# A nanobody against Pseudonocardia CutA

The target is the divalent cation tolerance protein CutA from an unclassified Pseudonocardia, and the binder is a nanobody of 121 residues.

Target sequence: MTLWEVSTATPTESDARALARSAVQAGLAAGAQVEGPVGSVFVHQGEYGEGQEWRVSLMTSEARRVALQGHLVECHVWENPQVTWRELGASDGCADWVERVTRAD

Starting nanobody: QVQLVETGGGLVQPGGSLRLSCAASGFIFSARRLGWARQVPGKGLEWVSYISNDGKTYYQDSVKGRFTISRDNAKSTVYLQMNSLKPEDTAVYYCATIRLNRSNRPTIDSWGQGTQVTVSS

Predicted complex (target, then binder):
């Protein structure tokens, strides 16, 4: 049983909360956390930039991970958003909960 | 596949009003920014207005106070109410899905076939 944290970031807290809400309400994630503001530094089209972002971290099952990744890209405010993922270890109760609430039909 | 179908264009005298509608399908409407861009004769495509998924609205300066964008998520429809129309508003108006670039400026992601608006005395 493989669990995943899928992460992205947005330019505003309201964008982050909208992504988190839509993913959880669609059954693609069992839960999500919004953190921010965080400082960001980046290069875009050859230009150095700095700003603030809000991180979105979503917990999901292997069955829904790819669908969740696609949902985040489709609904994201940015045209080329960062979407990253990592495997989670979880307590048995947490793992059962995530699998139950993200079960595909 | 994203589909955006505009209606409501036409010929109107200066000072008049038009309401554009855009029926959208093929994507999660309630999760996306939607808006309007226009192509003025002899000029390039410029954004006009967009509305976020949480209902915040944005307008270019030349239309502020005259145009109002709104959305109806239940009908997957976005509207542009255009009041106090001027000859310089003459353009083909496109419904569009909007994303932001990394500098948080709007870019047009997908757009429809457009509807002609002509403001002429």
């Amino acid at each position: 049983m493989t669990l995943w944290e899928v992460s992205t970031a947005t330019p505003t807290e309201s964008d982050a909360r909208a992504l988190a809400r839509s993913a959880v309400q669609a059954g693609l994630a069992a839960g999500a956390q919004v953190e921010g503001p965080v400082g960001s530094v980046f290069v875009h089209q050859g230009e150095y930039g700095e700003g603030q972002e809000w991180r979105v971290s979503l917990m999901t099952s292997e069955a829904r991970r790819v669908a969740l990744q696609g949902h985040l890209v489709e609904c994201h405010v940015w045209e080329n958003p960062q979407v990253t993922w990592r495997e989670l270890g979880a307590s048995d109760g947490c793992a059962d909960w995530v699998e139950r609430v993200t079960r595909a039909d | 596949q994203v589909q955006l179908v505009e209606t409501g264009g036409g010929l109107v005298q200066p000072g008049g009003s038009l309401r554009l509608s855009c029926a959208a399908s093929g994507f999660i409407f309630s999760a996306r920014r939607l808006g309007w861009a226009r192509q003025v004769p002899g000029k390039g495509l410029e954004w006009v207005s967009y509305i976020s998924n949480d209902g915040k609205t944005y307008y270019q300066d030349s239309v502020k106070g005259r145009f109002t964008i709104s959305r109806d998520n239940a009908k997957s429809t976005v509207y542009l109410q255009m009041n106090s129309l001027k000859p310089e508003d003459t353009a083909v108006y496109y419904c569009a899905t909007i994303r932001l670039n990394r500098s948080n400026r709007p870019t047009i992601d997908s757009w429809g076939q457009g509807t002609q608006v002509t403001v002429s005395s």

The site on the target combines a helix bearing S14, D15 and A18, a helix running into a loop from V73 to E79, and the strand residues F42, H44 and E53. The nanobody's CDR1 starts out beside target D15, E74 and C75, its CDR2 reaches S14, and its CDR3 follows the loop toward the strands. Numbering is sequential along each chain, with no antibody scheme applied.

All structures and outcomes here are computed, and none is measured. Each step mutates the working design, meaning the best nanobody so far, and is compared with it.

## CDR1 and CDR3 along target E74 to W78

In step 1, the binder carrying I28→E + N104→D is predicted to underperform the working design. I28 in CDR1 originally rests against target C75, and N104 in CDR3 hydrogen-bonds to target W78. The variant cannot be placed reliably. Added negative charge may suit this acidic site poorly, but neither mutation is tested alone.

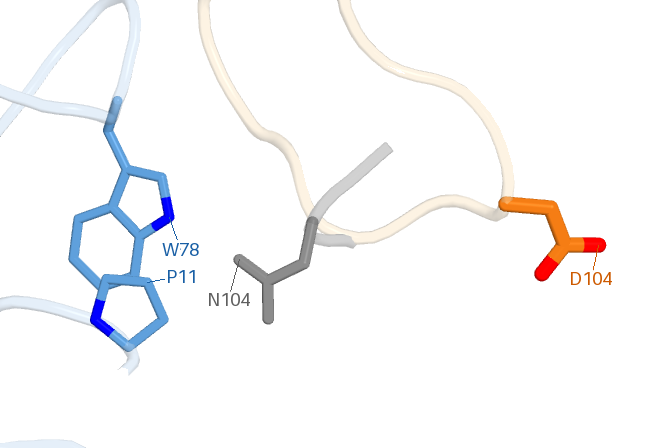
N104→D overlaid on the earlier pose near target P11 and W78, with the old side chain gray, the new one orange and target residues blue. Only one of the repeated predictions is pictured each time, with dashes for its possible hydrogen bonds; the discussion ignores those that don't recur across predictions.

For step 2, calculations indicate that R102→K is neutral toward complex formation. Lysine reproduces what arginine does in CDR3, lying against target F42, H44 and W78 and forming a salt bridge with target E53. A long chain with a positive tip seems sufficient. The working design keeps R102.

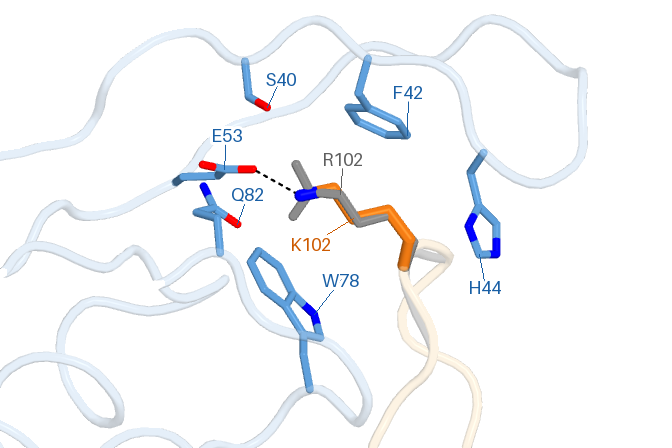
R102→K among target F42, H44, E53 and W78.

Step 3, F27→G + R32→Y + R102→L, probably gives a worse binder, according to the model. F27 only grazes target E74, but R32 pairs with its charge and hydrogen-bonds to its backbone, while R102 pairs with target E53. No dependable pose emerges. Removing both positive charges is a plausible cause, though glycine could also loosen CDR1.

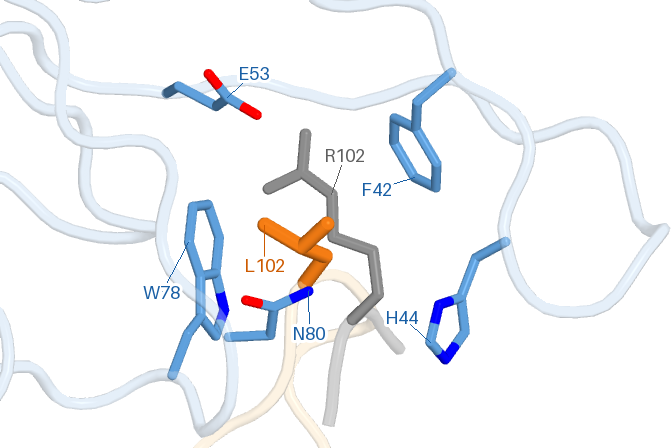
R102→L overlaid on the earlier pose beside target F42, H44, E53 and W78.

If the binder takes on L100→T + N104→I in step 4, its complex is predicted to form less readily. L100 covers target V77 and makes backbone-to-backbone hydrogen bonds with V77 and E79. Threonine offers less nonpolar surface, and isoleucine cannot replace the side-chain hydrogen bond from N104 to target W78. These are inferences, since the variant's placement is uncertain.

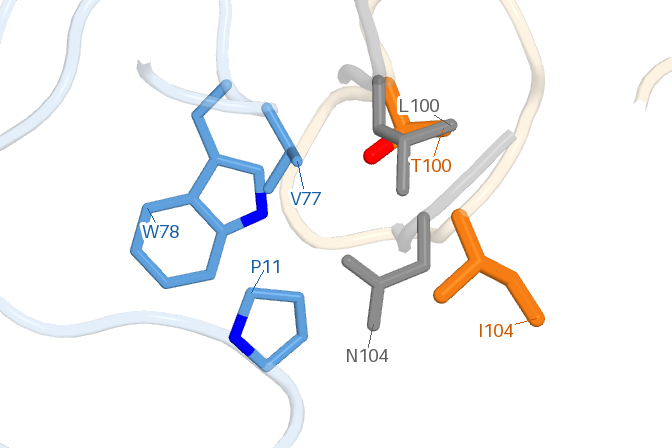
L100→T + N104→I near target P11, V77 and W78.

Step 5 is L100→G + N104→F, and predicted affinity worsens. Glycine removes the side chain that covers target V77 and may make the paired backbone too flexible, while phenylalanine has no polar group for target W78. The model settles on no pose, and the starting sequence remains the working design.

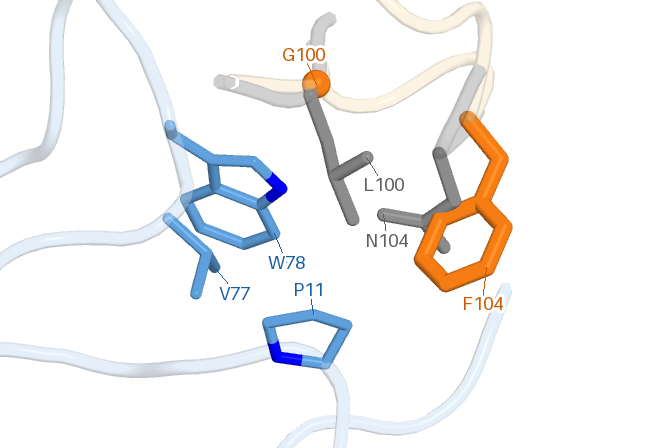
L100→G + N104→F beside target P11, V77 and W78.

## The D15 helix and the loop through E79

In the step 6 simulations, the D54→Y + R99→K variant is predicted to bind more favorably than the working design. In CDR2, D54 offers only a hydrogen bond to target S14, whereas tyrosine lies across S14, D15 and A18 and hydrogen-bonds to D15. In CDR3, K99 retains arginine's hydrogen bonds to the backbone of target V73, E74 and H76, but drops the one to W78.

Elsewhere, binder R32 gains contact with target E74, R33 bonds to the C75 backbone, and R102 leaves F42. Replacing an acid near D15 with a broad ring may help, although the pair cannot be separated here. Both mutations are carried forward.

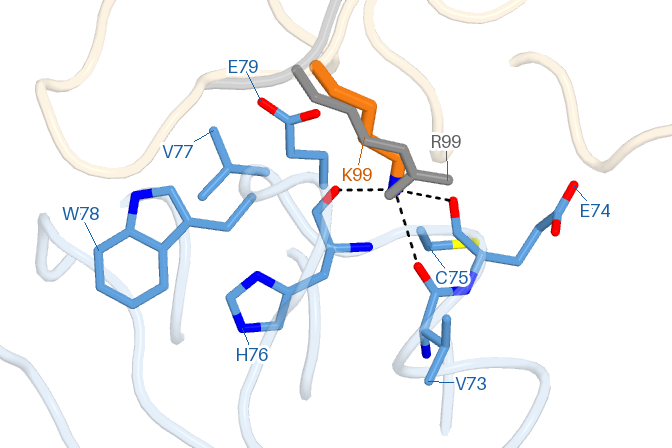
R99→K beside the target stretch from V73 to E79.

With Y54→N in step 7, the binder is expected to fall short of the working design. Asparagine merely brushes target S14, giving up tyrosine's coverage of the helix and its hydrogen bond to D15. Binder R33 also loses its bond to the target C75 backbone. This suggests that the ring contributes something a small neutral side chain cannot.

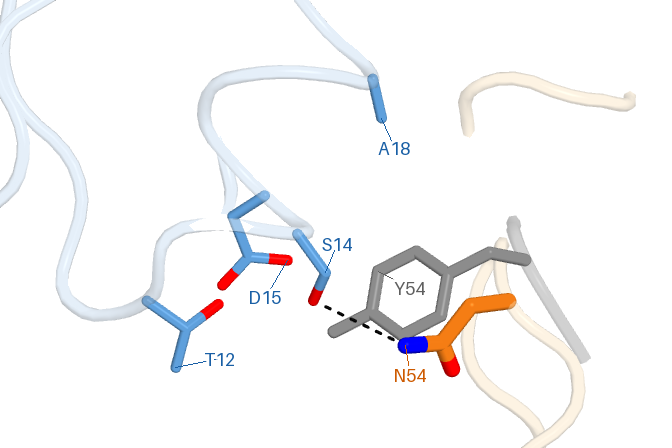
Y54→N near target S14, D15 and A18.

Calculations for step 8 indicate that N104→Y strongly disfavors complex formation. Asparagine hydrogen-bonds to target W78, and the tyrosine variant has no trustworthy pose. Tyrosine can hydrogen-bond too, so size or geometry may be the obstacle. Together with the earlier acidic and nonpolar replacements, this points toward a small neutral amide.

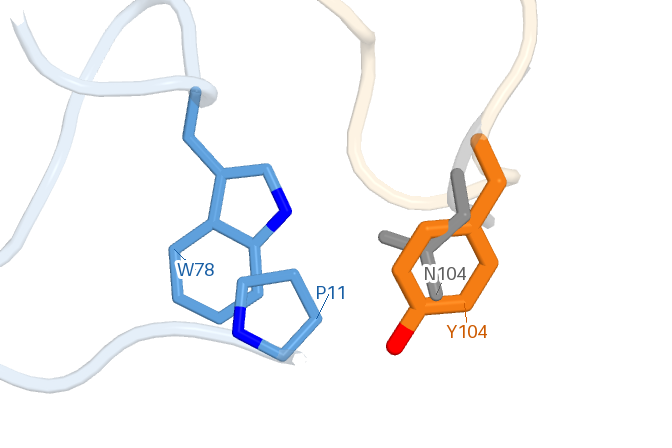
N104→Y next to target P11 and W78.

Step 9, T107→L, is probably a neutral change for modelled binding. At this stage threonine in CDR3 simply leans against target E79, and leucine does likewise. The extra bulk finds no new partner, and T107 stays.

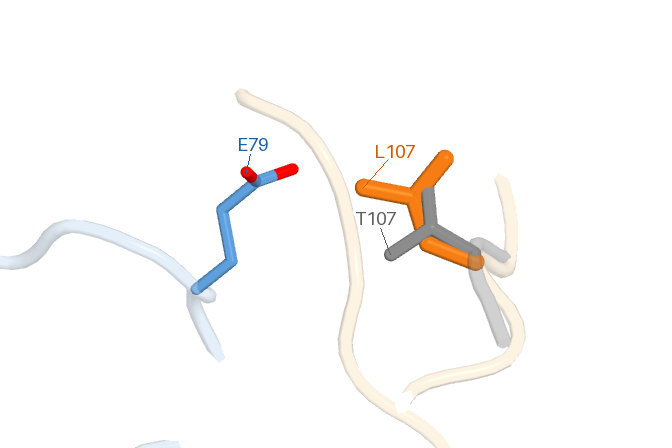
T107→L beside target E79.

## From D15 and V77 to the strands

If the binder undergoes R33→Y in step 10, its complex is predicted to form more readily. Arginine in CDR1 makes a salt bridge with target D15, bonds to the C75 backbone and touches V77. Tyrosine keeps the V77 contact and meets D15 through a neutral hydrogen bond. Binder R102 regains target F42, while R32 loses some contact with E74. A rigid ring with a polar tip may fit between a carboxylate and a valine better than a flexible charged chain. Y33 joins the working design.

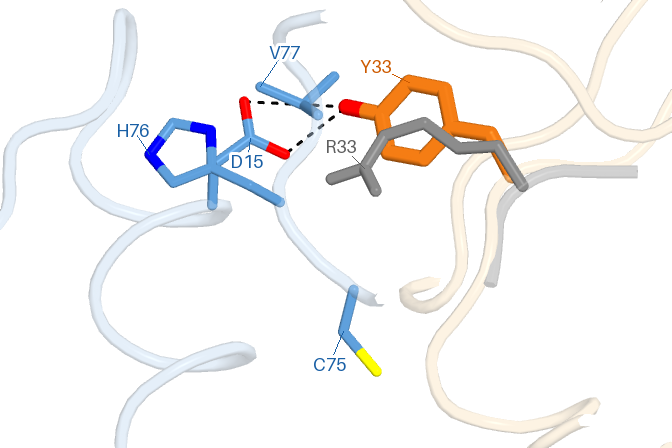
R33→Y among target D15, C75, H76 and V77.

Step 11 introduces L100→Y + N101→Y + R102→L, and predicted affinity drops sharply. N101 only skims target W78 and E79, but its neighbors supply the backbone pairing, the cover over V77 and the salt bridge to E53. The variant has no reliable placement. Crowding and the lost charge could both contribute.

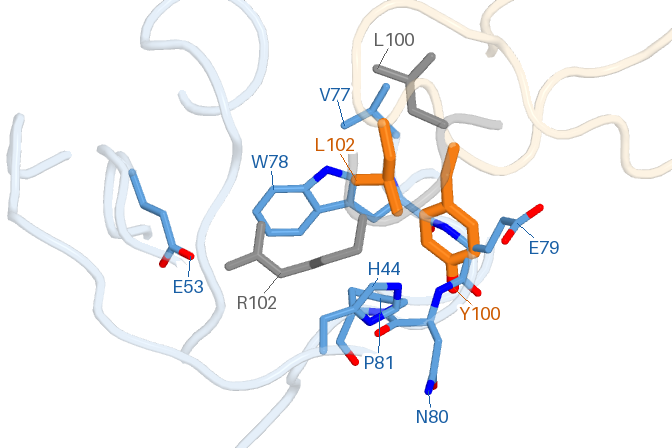
R102→L + L100→Y overlaid on the earlier pose near target H44, E53, V77 and W78.

In the step 12 simulations, the Y33→K variant is predicted to bind far less favorably than the working design. Lysine turns the hydrogen bond to target D15 back into a salt bridge and still touches V77, and binder R32 regains contact with target E74. These contacts do not explain so large a loss. With both arginine and lysine trailing tyrosine, shape seems to matter more here than charge.

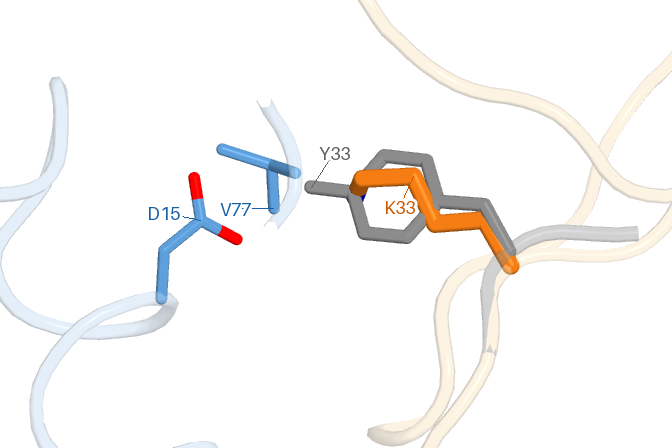
Y33→K beside target D15 and V77.

Carrying Y54→N + K99→W + N101→R in step 13, the binder is predicted to trail the working design by a wide margin. The change at 54 is already unfavorable alone. Tryptophan also removes the amine with which K99 bonds to the backbone of target V73, E74 and H76, and arginine adds bulk where N101 hardly meets the target. Without a credible pose, their shares are unknown.

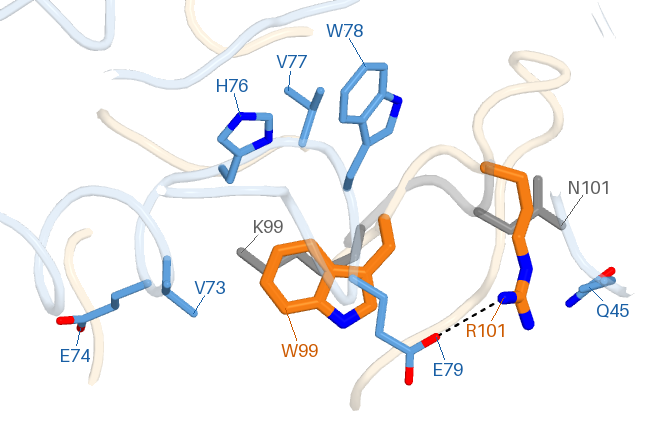
K99→W + N101→R near target V73, E74, H76, W78 and E79.

For step 14, calculations indicate that L100→W + R102→W disfavors complex formation. W100 preserves the backbone pairing with target V77 and E79 but loses leucine's side-chain contact with V77. W102 touches only target H44, giving up F42, W78 and the E53 salt bridge. Binder N104 loses its bond to target W78, although R32 gains contact with E74. The larger rings apparently fit less closely.

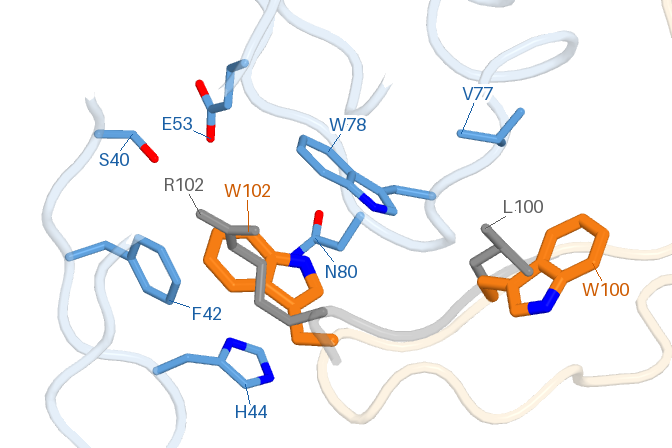
R102→W + L100→W among target F42, H44, E53, V77 and W78.

## Around target A18 and C75, with CDR3 alongside

Step 15, A31→T + N53→Y, probably makes a much worse binder, by prediction. T31 touches target C75 just as alanine does. Binder N53 scarcely reaches target A18, whereas tyrosine lies against it and hydrogen-bonds to the side chain and backbone of D15. Binder Y54 loses its own bond to D15. The added contacts do not account for the decline, though adjacent tyrosines may crowd each other.

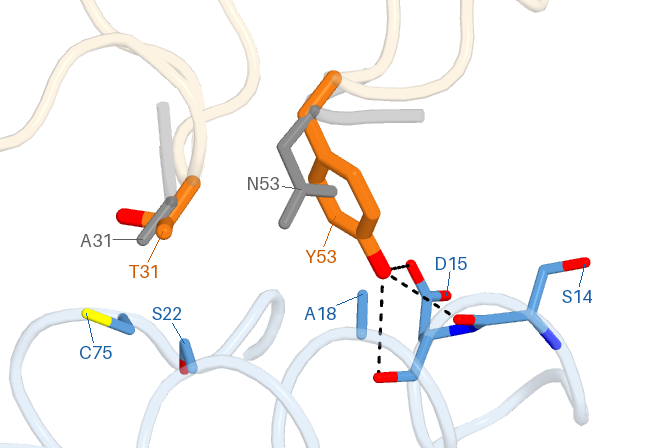
N53→Y + A31→T near target S14, D15, A18 and C75.

If the binder acquires R32→P + L100→P + R102→N in step 16, its complex is expected to form far less readily. The charges that pair with target E74 and E53 both disappear. Proline at 100 also lacks the backbone NH that pairing with the target loop would normally use. The model cannot position this variant with confidence, so no single cause stands out.

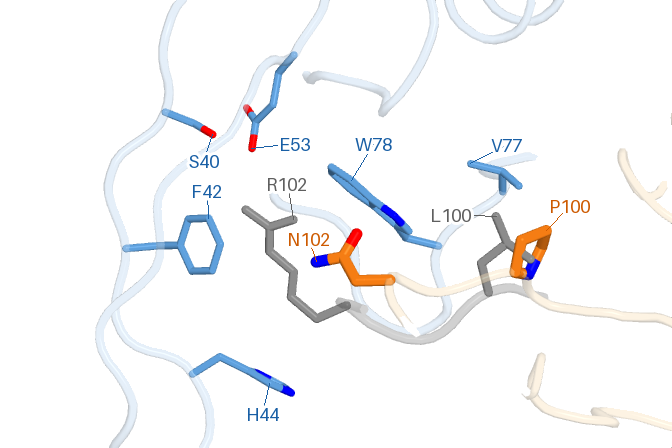
R102→N + L100→P overlaid on the earlier pose near target F42, H44, E53, V77 and W78.

Step 17 combines A31→V + N53→S + T107→I, and predicted affinity improves. Valine extends alanine's contact with target C75 to A18 as well. S53 sits lightly beside target D15 and A18, and I107 stays against E79 without the hydrogen bond threonine has by this point. Binder Y33 gains contact with target D15, while Y54 loses its hydrogen bond there. Better nonpolar filling at 31 is a reasonable guess, but no mutation is isolated. All three are carried forward.

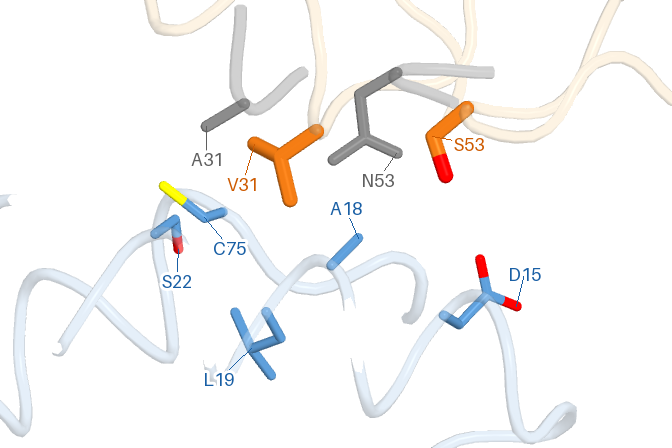
A31→V + N53→S beside target D15, A18, L19, S22 and C75.

In the step 18 simulations, the V31→G + R32→K variant is computed to bind much less favorably than the working design. Glycine gives up target A18 and hardly reaches C75. K32 touches target E74 and bonds to its backbone, but lacks arginine's salt bridge and C75 contact. Binder I28 picks up contact with C75, while R102 loses target F42. Either the emptied space or the lost ion pair could be responsible, so V31 and R32 stay.

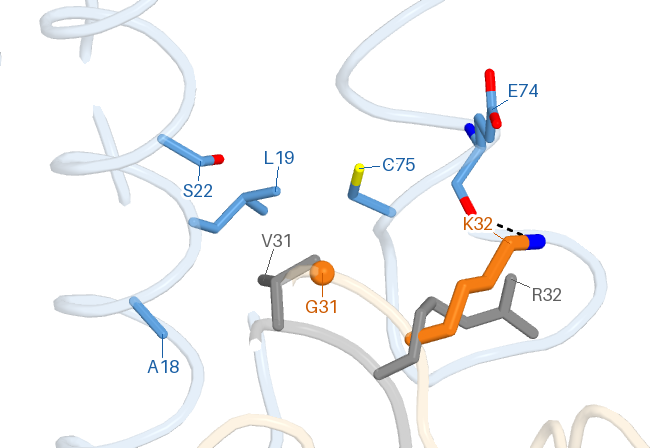
V31→G + R32→K near target A18, E74 and C75.

## The complete interface

The best design overall comes from step 17 and carries A31→V + R33→Y + N53→S + D54→Y + R99→K + T107→I. It is predicted to bind far better than the starting nanobody, with moderate confidence in the modelled interface.

Final nanobody: QVQLVETGGGLVQPGGSLRLSCAASGFIFSVRYLGWARQVPGKGLEWVSYISSYGKTYYQDSVKGRFTISRDNAKSTVYLQMNSLKPEDTAVYYCATIKLNRSNRPIIDSWGQGTQVTVSS

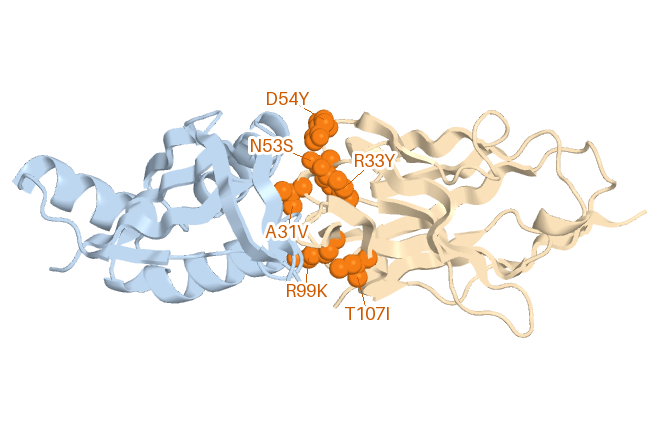
The whole final complex, with the target pale blue, the binder pale orange and side chains that differ from the start as orange spheres.

On the helical side, the predictions favor tyrosine at binder positions 33 and 54, the first spanning target D15 and V77 and the second covering S14 and D15. With less direct evidence, they favor a compact nonpolar residue at 31 between target A18 and C75, arginine at 32 for E74, and a small residue at 53.

In CDR3, the favored design has lysine at 99 for the backbone of target V73, E74 and H76, and leucine at 100 to cover V77 while its backbone pairs with the loop. Position 102 takes arginine or lysine to pass over target H44 and W78 and meet E53. Position 104 does best as asparagine beside W78, while 107 tolerates threonine, leucine or isoleucine against E79.

The clearest things to avoid, on these predictions, are lysine at 33, asparagine at 54 and tyrosine at 104. Combined mutations also argue against glycine at 31, a bulky ring at 53, replacing L100, and removing the positive charge at 32, 99 or 102.